Q: An aspartate sits between a phenylalanine and a glycine on a loop of our target, a thioredoxin family protein from Actinomycetota.

The target reads: MDIELLYFDGCPNWHLTHERLTEALNATGSPGQAVRLRPVDTDATAQALRFPGSPTIRIDGQDPFPAPGETYGPTCRLYTTRDGLAGAPTVDQLVQVLTHGP

The starting antibody Fv reads: VH: QVQLQQSGPRLVRPSQTLSLTCAISGDSISSDGITDSWIRQSPSRGLEWLGRTYTGFGPYNDYAVSVKSRITVNPDTSRNQFTLQLNSVTPEDTALYYCARTYYGLRGRSRRRSFYWGQGTLVTVSS VL: QSALTQPASVSGSPGQSITISCTGTSSDVDRYGSVNWYQQHPDKAPKVLLYEDSKRPSGVSSRFSGSKSGNTASLTISGLQAEDQADYHCSSSVPIVGLVFGGGTKLTVL

The predicted pose of the binder on its target:
């Protein structure tokens, strides 16, 4: 399983996402799973990677969360959670995507 | 116009806590697309980023590894300021301290970033 | 020691172009984000000259340009002027570690 965490330094909530992703990996039986951190700090890189904003998780090259829109750029991403709009997915959402898509 | 005004003591004794304040005028501390940082400068180590606060969605404080065990950066929305606390100081913490704000732009690309710096506070740690 | 290496000093004559390098170590090359450049005159706060390797904030002269290749970023100052005499710093973000600055370069205009 190949897991990337793409981030933009100006949106530091990727730290929270990294912590939650580690917790979710532990809870789903993969405590040693590596997470590759990939900075996306320029418009050119964001266009090349089709980066919709920070943070973005890719599992085997696929983003398991709904796209926030059609624009790419070094910008903040919002997630819809049970508790409203947030800057990071919840641990429960990460457990869901790690165990299965729909 | 955005301005950052620093305040705090210029002399602190070893083992005490260094506390500095950065007041923001012309904008709110809780503005989206921003981070507020502390940076220091000394002849021996040059410029050192110490930490920052982000008060947007998913609030987070981020600290340099070198000071992580001793530092706190706190936003104060009621006074429109943010603070630095550095515990257990030694003479090695003697430096010129700056606060700084970075605007990363809203809504992705197209806007240039903006940068604002406080005036600097020389803090001496000495008996 | 700094994880970003800059030359300690550089000099040039008015009207010349000069280049200041900022190099990450080979072990850190895949960890660095984009590079910022700062100009600092004596007794003043640093001023951001470039961000995202080569973009200029409002009010920064087009005489300042930047590039990045591999783990080395470069600041080029064309049409050197007396007021360009200052210290120049680079920075980059390193995951887990934080924002890292180079050791600085003193530019002398002769």
């Amino acid at each position: 399983m190949d897991i990337e965490l793409l981030y933009f330094d100006g949106c530091p909530n990727w730290h929270l996402t990294h912590e939650r992703l580690t917790e979710a990996l532990n809870a789903t039986g993969s405590p040693g799973q590596a997470v590759r951190l990939r900075p996306v700090d320029t418009d050119a890189t964001a266009q090349a990677l089709r980066f919709p904003g920070s943070p973005t998780i890719r599992i085997d090259g696929q983003d398991p969360f709904p796209a926030p829109g059609e624009t790419y750029g070094p910008t903040c991403r919002l997630y819809t959670t049970r508790d409203g709009l947030a800057g990071a997915p919840t641990v429960d959402q990460l457990v869901q995507v790690l165990t299965h898509g729909p | 116009q955005v301005q950052l005004q620093q305040s705090g003591p210029r002399l602190v004794r070893p083992s005490q806590t260094l506390s500095l304040t950065c007041a923001i005028s012309g904008d709110s501390i809780s503005s989206d697309g921003i981070t507020d940082s502390w940076i220091r400068q000394s002849p021996s180590r040059g410029l050192e980023w110490l930490g920052r606060t982000y008060t947007g969605f998913g609030p987070y404080n981020d600290y340099a590894v070198s000071v992580k065990s001793r530092i706190t950066v706190n936003p104060d929305t009621s006074r429109n300021q943010f603070t630095l606390q550095l515990n257990s100081v030694t003479p090695e913490d003697t430096a010129l301290y700056y606060c700084a704000r970075t605007y990363y732009g809203l809504r992705g690309r197209s806007r240039r970033r903006s940068f604002y710096w406080g005036q600097g506070t020389l803090v001496t740690v000495s008996s | 020691q700094s994880a970003l290496t800059q030359p300690a000093s550089v000099s040039g004559s008015p009207g010349q172009s000069i280049t200041i390098s900022c190099t990450g170590t080979s072990s850190d090359v895949d960890r660095y984000g984009s590079v910022n450049w700062y100009q600092q005159h004596p007794d003043k706060a640093p001023k951001v000259l470039l961000y995202e390797d080569s973009k200029r904030p409002s009010g920064v002269s087009s005489r300042f340009s930047g590039s990045k290749s591999g783990n080395t970023a470069s600041l080029t100052i064309s049409g050197l002027q007396a007021e360009d005499q200052a210290d120049y710093h680079c920075s980059s973000s390193v995951p887990i570690v934080g924002l890292v600055f180079g050791g600085g370069t003193k530019l002398t205009v002769l």

How does the antibody meet that loop?

A: Numbering sequentially along each chain, the aspartate is target D9. It forms a salt bridge with heavy-chain R52 and a hydrogen bond with light-chain S93, while heavy-chain tyrosines cover target F8, G10 and P12. All structures and binding effects here come from computation, not measurement.

Q: Does it help or hurt to combine heavy-chain I to V at position 34, heavy-chain G to F at position 58 and light-chain I to L at position 96?

A: It helps predicted binding, and this candidate becomes the working design. Heavy-chain F58 lies against target N13, L78 and G87, where glycine hardly reaches. Light-chain L96 gains target H18 and L37, while heavy-chain V34 makes no lasting contact. The pose shifts, letting heavy-chain Y54 hydrogen-bond to the target D9 backbone and light-chain D30 pair with target R38. Added hydrophobic contact probably contributes, though no mutation is isolated.

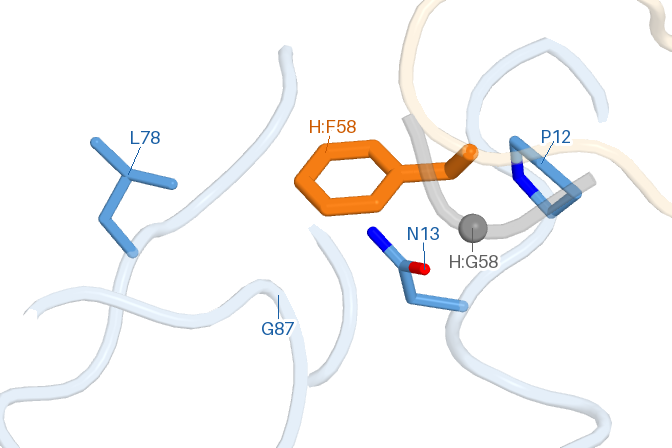
Heavy-chain G to F at position 58, old side chain gray and new orange, with target P12, N13, L78 and G87 in blue. Only one of the repeated predictions is pictured each time, with dashes for its possible hydrogen bonds; the discussion ignores those that don't recur across predictions.

Q: Verdict on heavy-chain Y to N at position 54, with light-chain D to G at position 30 and G to L at position 33?

A: Strongly detrimental, as modelled. Heavy-chain N54 still touches target P12 but loses G10 and the D9 backbone bond. Light-chain G30 cannot pair with target R38, and light-chain L33 resting on target P39 apparently fails to compensate.

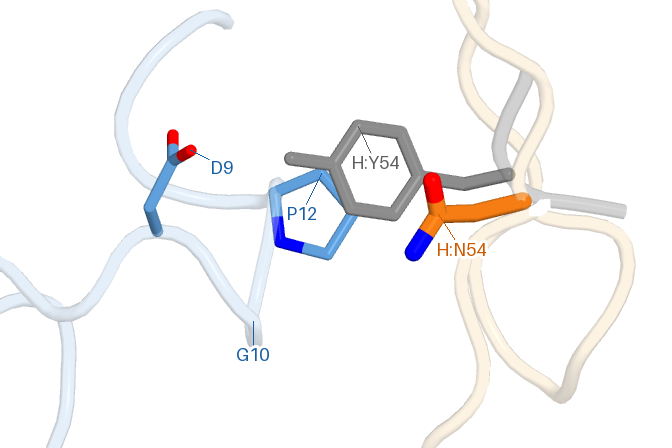
Heavy-chain Y to N at position 54, beside target D9, G10 and P12.

Q: What do light-chain R to L at position 31 and S to T at position 93 do to binding?

A: Predicted binding becomes weaker. Light-chain T93 reaches target D9, but light-chain L31 loses a glancing contact with target P39. Neighbouring light-chain D30 also loses its bridge to target R38, which may be the real cost.

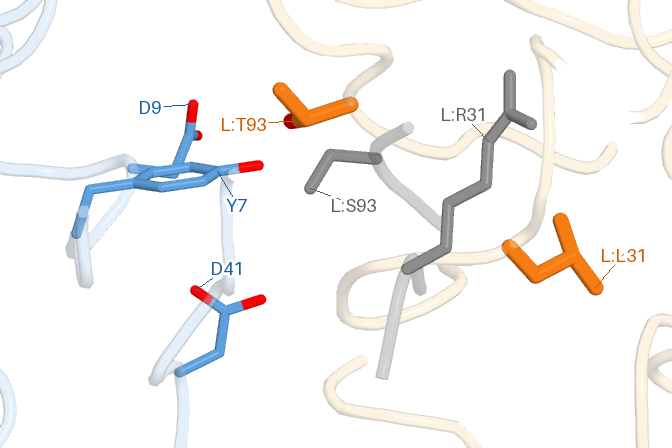
Light-chain S to T at position 93 and R to L at position 31, with target Y7, D9 and D41.

Q: With light-chain R to L at position 31 and L to P at position 99, does the antibody hold on as well?

A: Yes, and even better, by prediction, so both carry forward. Light-chain position 31 only grazes target P39 either way, and position 99 has no stable contact. Light-chain L96 gains target W14, so the benefit may come indirectly, through loop shape.

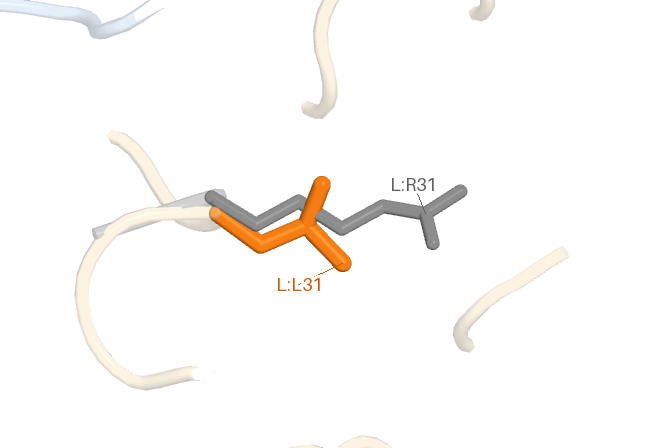
Light-chain R to L at position 31, with no target residue close enough to show.

Q: Would heavy-chain R to K at position 111 with light-chain G to E at position 33 bind weaker or stronger?

A: Much weaker, the predictions say. Heavy-chain K111 loses arginine's salt bridge to target D43. Light-chain E33 brings a negative charge near target D9 and D41, which probably repel it.

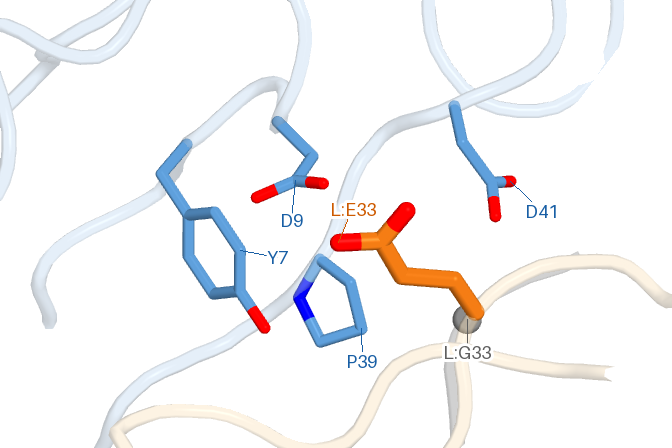
Light-chain G to E at position 33, near target Y7, D9, P39 and D41.

Q: Would light-chain L to N at position 31 and L to F at position 96 improve our hit?

A: No, it's a predicted lateral change, and the working design stays. Light-chain N31 gives up only a faint touch on target P39. Light-chain F96 keeps target H18 and L37 but drops W14, suggesting either hydrophobic side chain can serve.

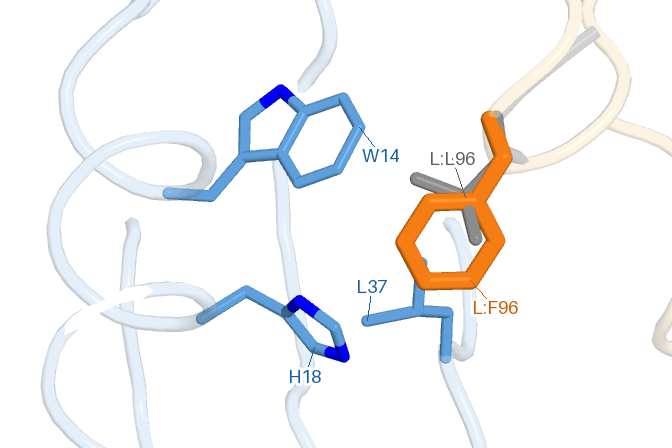
Light-chain L to F at position 96, with target W14, H18 and L37.

Q: Do light-chain D to Q at position 30 and P to L at position 95 help or hurt?

A: They hurt predicted binding badly. Neutral light-chain Q30 loses the bridge to target R38. Light-chain L95 covers target Y7 and L37 as proline does, but the pose moves and heavy-chain Y54 loses its backbone bond. Lost charge or lost loop rigidity could be responsible.

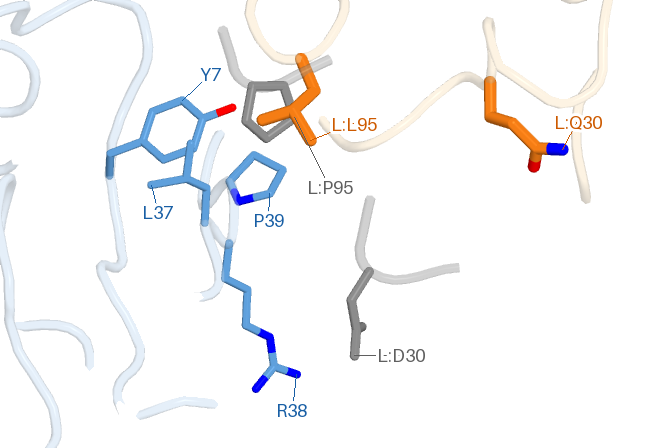
Light-chain P to L at position 95 and D to Q at position 30, with target Y7, L37 and R38.

Q: Verdict on heavy-chain L to G at position 106 with light-chain K to R at position 55?

A: Neutral, as computed, and neither is kept. Heavy-chain G106 loses target F8, and light-chain R55 lacks lysine's bridge to target D43. Those contacts seem dispensable, or are offset by heavy-chain F58 reaching target C76.

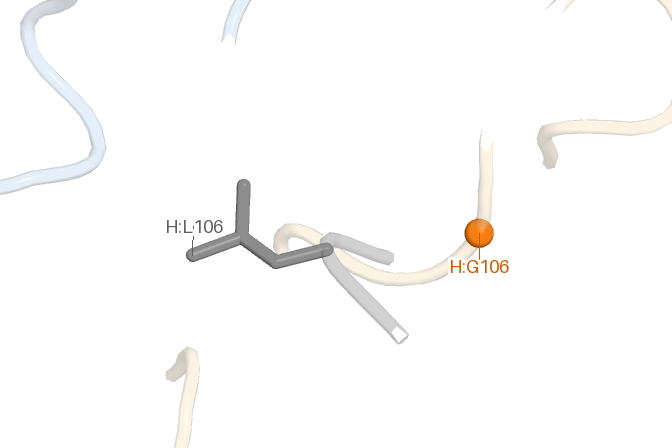
Heavy-chain L to G at position 106, with no target residue near enough to draw.

Q: What follows from heavy-chain Y to F at position 54 and F to V at position 58?

A: Modelled binding becomes far weaker. Heavy-chain F54 still covers target G10 and P12 but has no hydroxyl for the D9 backbone. The smaller heavy-chain V58 keeps target N13 while losing P12 and G87. Either loss may matter.

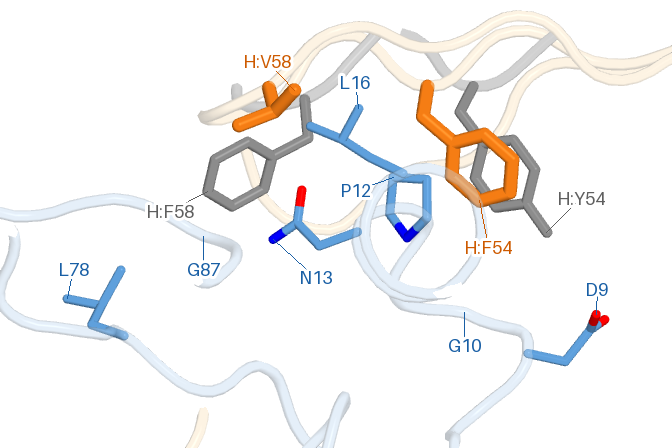
Heavy-chain Y to F at position 54 and F to V at position 58, with target D9, P12, N13 and G87.

Q: With light-chain Y to N at position 32 and S to Y at position 34, does it hold on as well?

A: No, it is expected to hold far less well. No reliable pose emerges, so the new contacts are unknown. In the working design, light-chain Y32 grazes target P39 and light-chain S34 bonds through its backbone to target D41, where tyrosine may be too bulky.

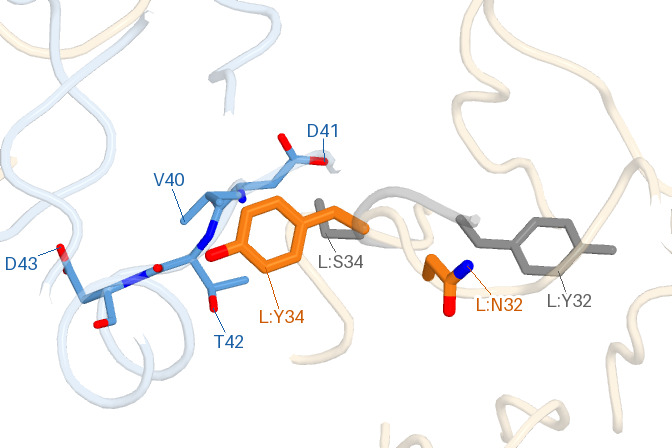
Light-chain S to Y at position 34 and Y to N at position 32, overlaid on the earlier pose beside target D41, T42 and D43.

Q: Weaker or stronger with heavy-chain Y to F at position 54 and Y to R at position 60?

A: Much weaker, by prediction. Heavy-chain R60 retains target P12 and H15 and adds a salt bridge to target E19, but heavy-chain F54 again lacks the bond to target D9. That recurring loss implicates the hydroxyl, without isolating it.

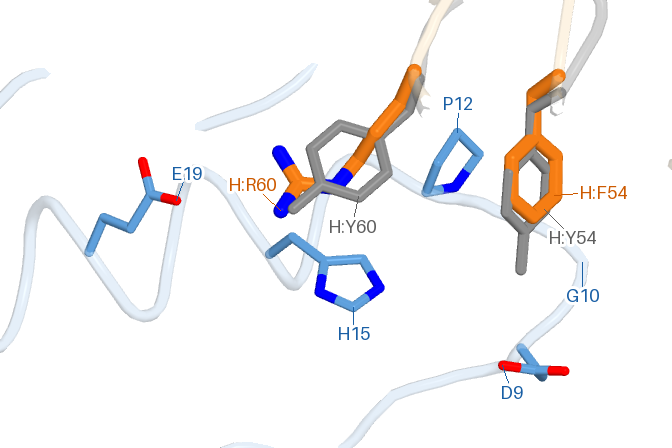
Heavy-chain Y to F at position 54 and Y to R at position 60, with target D9, P12, H15 and E19.

Q: Would heavy-chain R to F at position 113 with light-chain P to I at position 95 be an improvement?

A: No, a large predicted setback, with no trustworthy pose to explain it. Heavy-chain R113 lies on target F8 and hydrogen-bonds to the D41 backbone, a bond phenylalanine's ring cannot supply. Replacing light-chain P95 may also disturb the fit against target Y7 and L37.

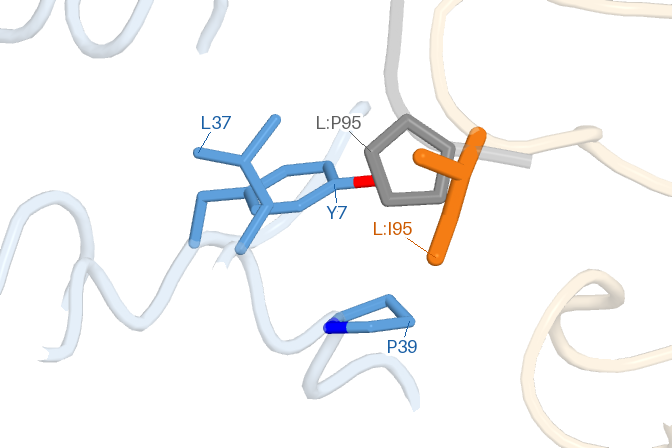
Light-chain P to I at position 95, near target Y7, L37 and P39.

Q: Does heavy-chain R to L at position 111 help or hurt, alongside light-chain G to F at position 33 and S to K at position 34?

A: The trio hurts modelled binding severely. Heavy-chain L111 loses the bridge to target D43. Light-chain F33 meets target P39, but light-chain K34 scarcely reaches target D41. The pose shifts, perhaps from crowding, and heavy-chain R52 and Y54 lose their bonds to target D9.

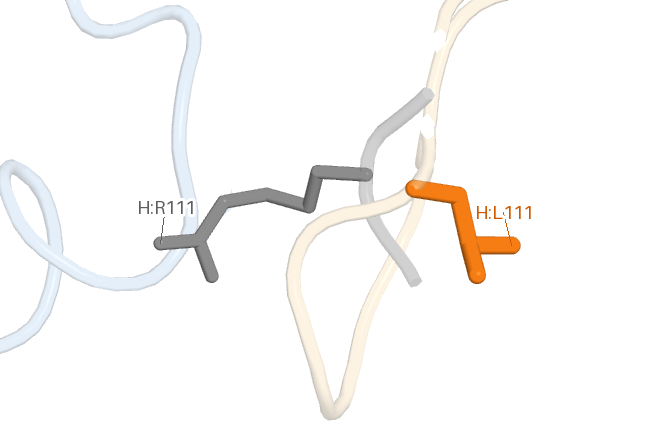
Heavy-chain R to L at position 111, with no target residue within drawing range.

Q: Verdict on heavy-chain D to W at position 36 with light-chain S to T at position 93?

A: Beneficial, as predicted, and both join the working design. Light-chain T93 rests against target D9, whereas serine only brushes target D41. Heavy-chain position 36 has no lasting contact either way. Since this threonine also appears in a losing candidate, contacts alone don't explain the gain.

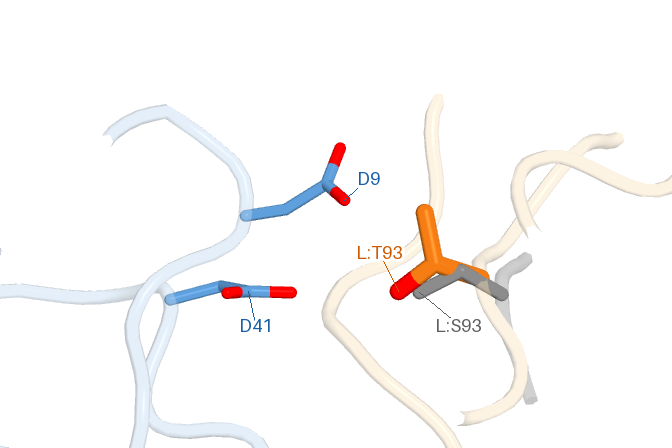
Light-chain S to T at position 93, beside target D9 and D41.

Q: What consequence does heavy-chain F to G at position 58 have with light-chain T to R at position 93?

A: Computed binding becomes far weaker. Heavy-chain G58 abandons target P12, C76 and G87. Light-chain R93 bridges to target D9, but the pose moves and heavy-chain R52 loses its own bridge there, so the new pair seemingly just replaces an old one.

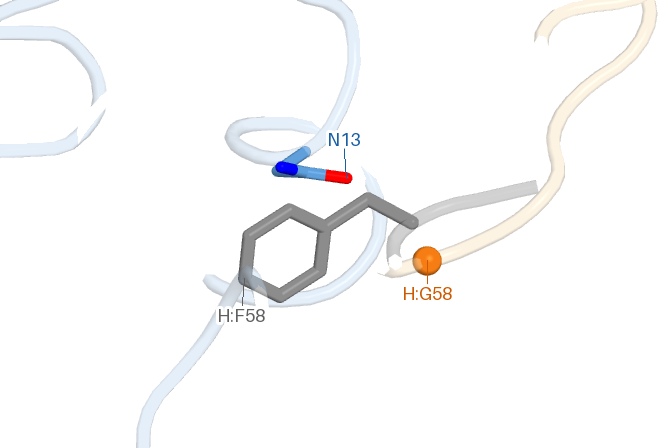
Heavy-chain F to G at position 58, beside target N13.

Q: Does it hold on as well with heavy-chain Y to N at position 60 and light-chain K to H at position 55?

A: No, its predicted hold is far poorer, and the pose is uncertain. Heavy-chain Y60 covers target P12 and hydrogen-bonds to H15, while light-chain K55 pairs with target D43. An earlier candidate tolerates losing that pair, making the tyrosine the likelier cause.

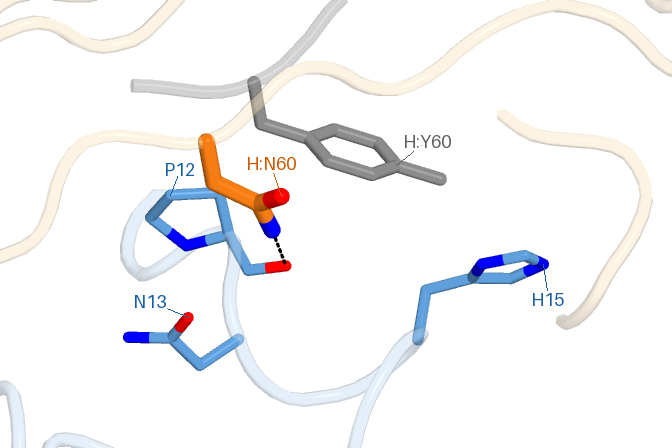
Heavy-chain Y to N at position 60, near target P12, N13 and H15.

Q: Would heavy-chain Y to Q at position 54 with light-chain T to R at position 93 bind weaker or stronger?

A: Far weaker is the expectation. Heavy-chain Q54 bonds to the target G10 backbone instead of D9 and loses the ring's packing on G10 and P12. Light-chain R93 pairs with target D41, but heavy-chain R113 loses its bond there. New polar contacts apparently cannot repay those losses.

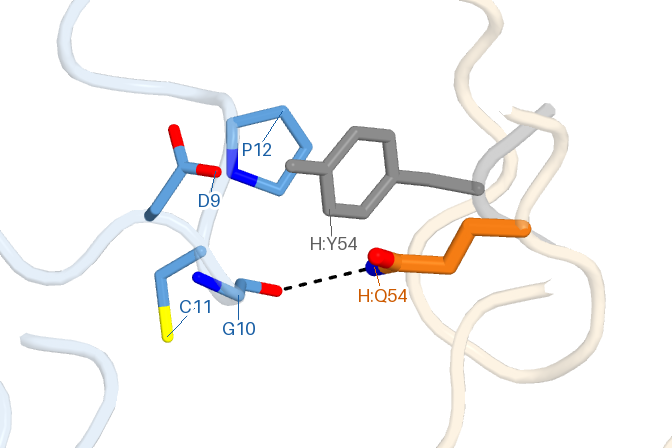
Heavy-chain Y to Q at position 54, with target D9, G10, C11 and P12.

Q: Which design comes out best?

A: The working design, predicted to bind far better than the start, with new heavy-chain V34, W36 and F58 and light-chain L31, T93, L96 and P99: VH: QVQLQQSGPRLVRPSQTLSLTCAISGDSISSDGVTWSWIRQSPSRGLEWLGRTYTGFFPYNDYAVSVKSRITVNPDTSRNQFTLQLNSVTPEDTALYYCARTYYGLRGRSRRRSFYWGQGTLVTVSS VL: QSALTQPASVSGSPGQSITISCTGTSSDVDLYGSVNWYQQHPDKAPKVLLYEDSKRPSGVSSRFSGSKSGNTASLTISGLQAEDQADYHCSSTVPLVGPVFGGGTKLTVL

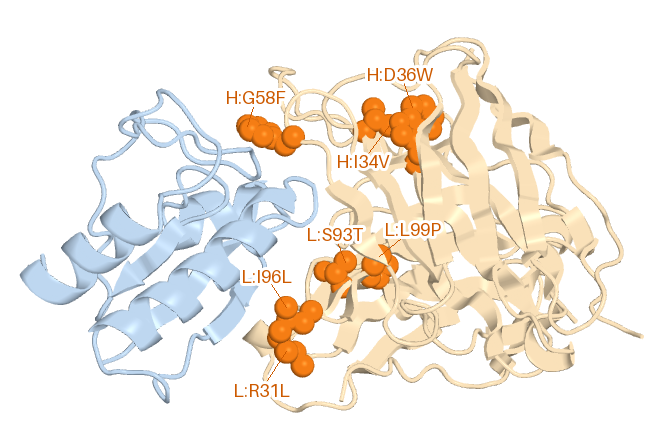
The final complex, target pale blue and antibody pale orange, with changed side chains as orange spheres.

Q: What does this target want from a binder?

A: The predictions favor aromatic rings around target F8 through H15: heavy-chain Y54 with its hydroxyl, plus F58, Y60 and the unvaried Y104. They favor complementary charges, with heavy-chain R52 at target D9, heavy-chain R111 at target D43 and light-chain D30 at target R38. Heavy-chain R113 and small light-chain S34 supply hydrogen bonds to target D41, while light-chain P95 and a hydrophobic position 96 cover the patch around target L37.

Because mutations come in groups, individual roles remain inferences. Still, the predictions disfavor shrinking the rings at heavy-chain positions 54, 58 and 60, adding bulk at light-chain positions 33 and 34, placing acid near target D9 and D41, and gaining a salt bridge at the expense of existing backbone hydrogen bonds.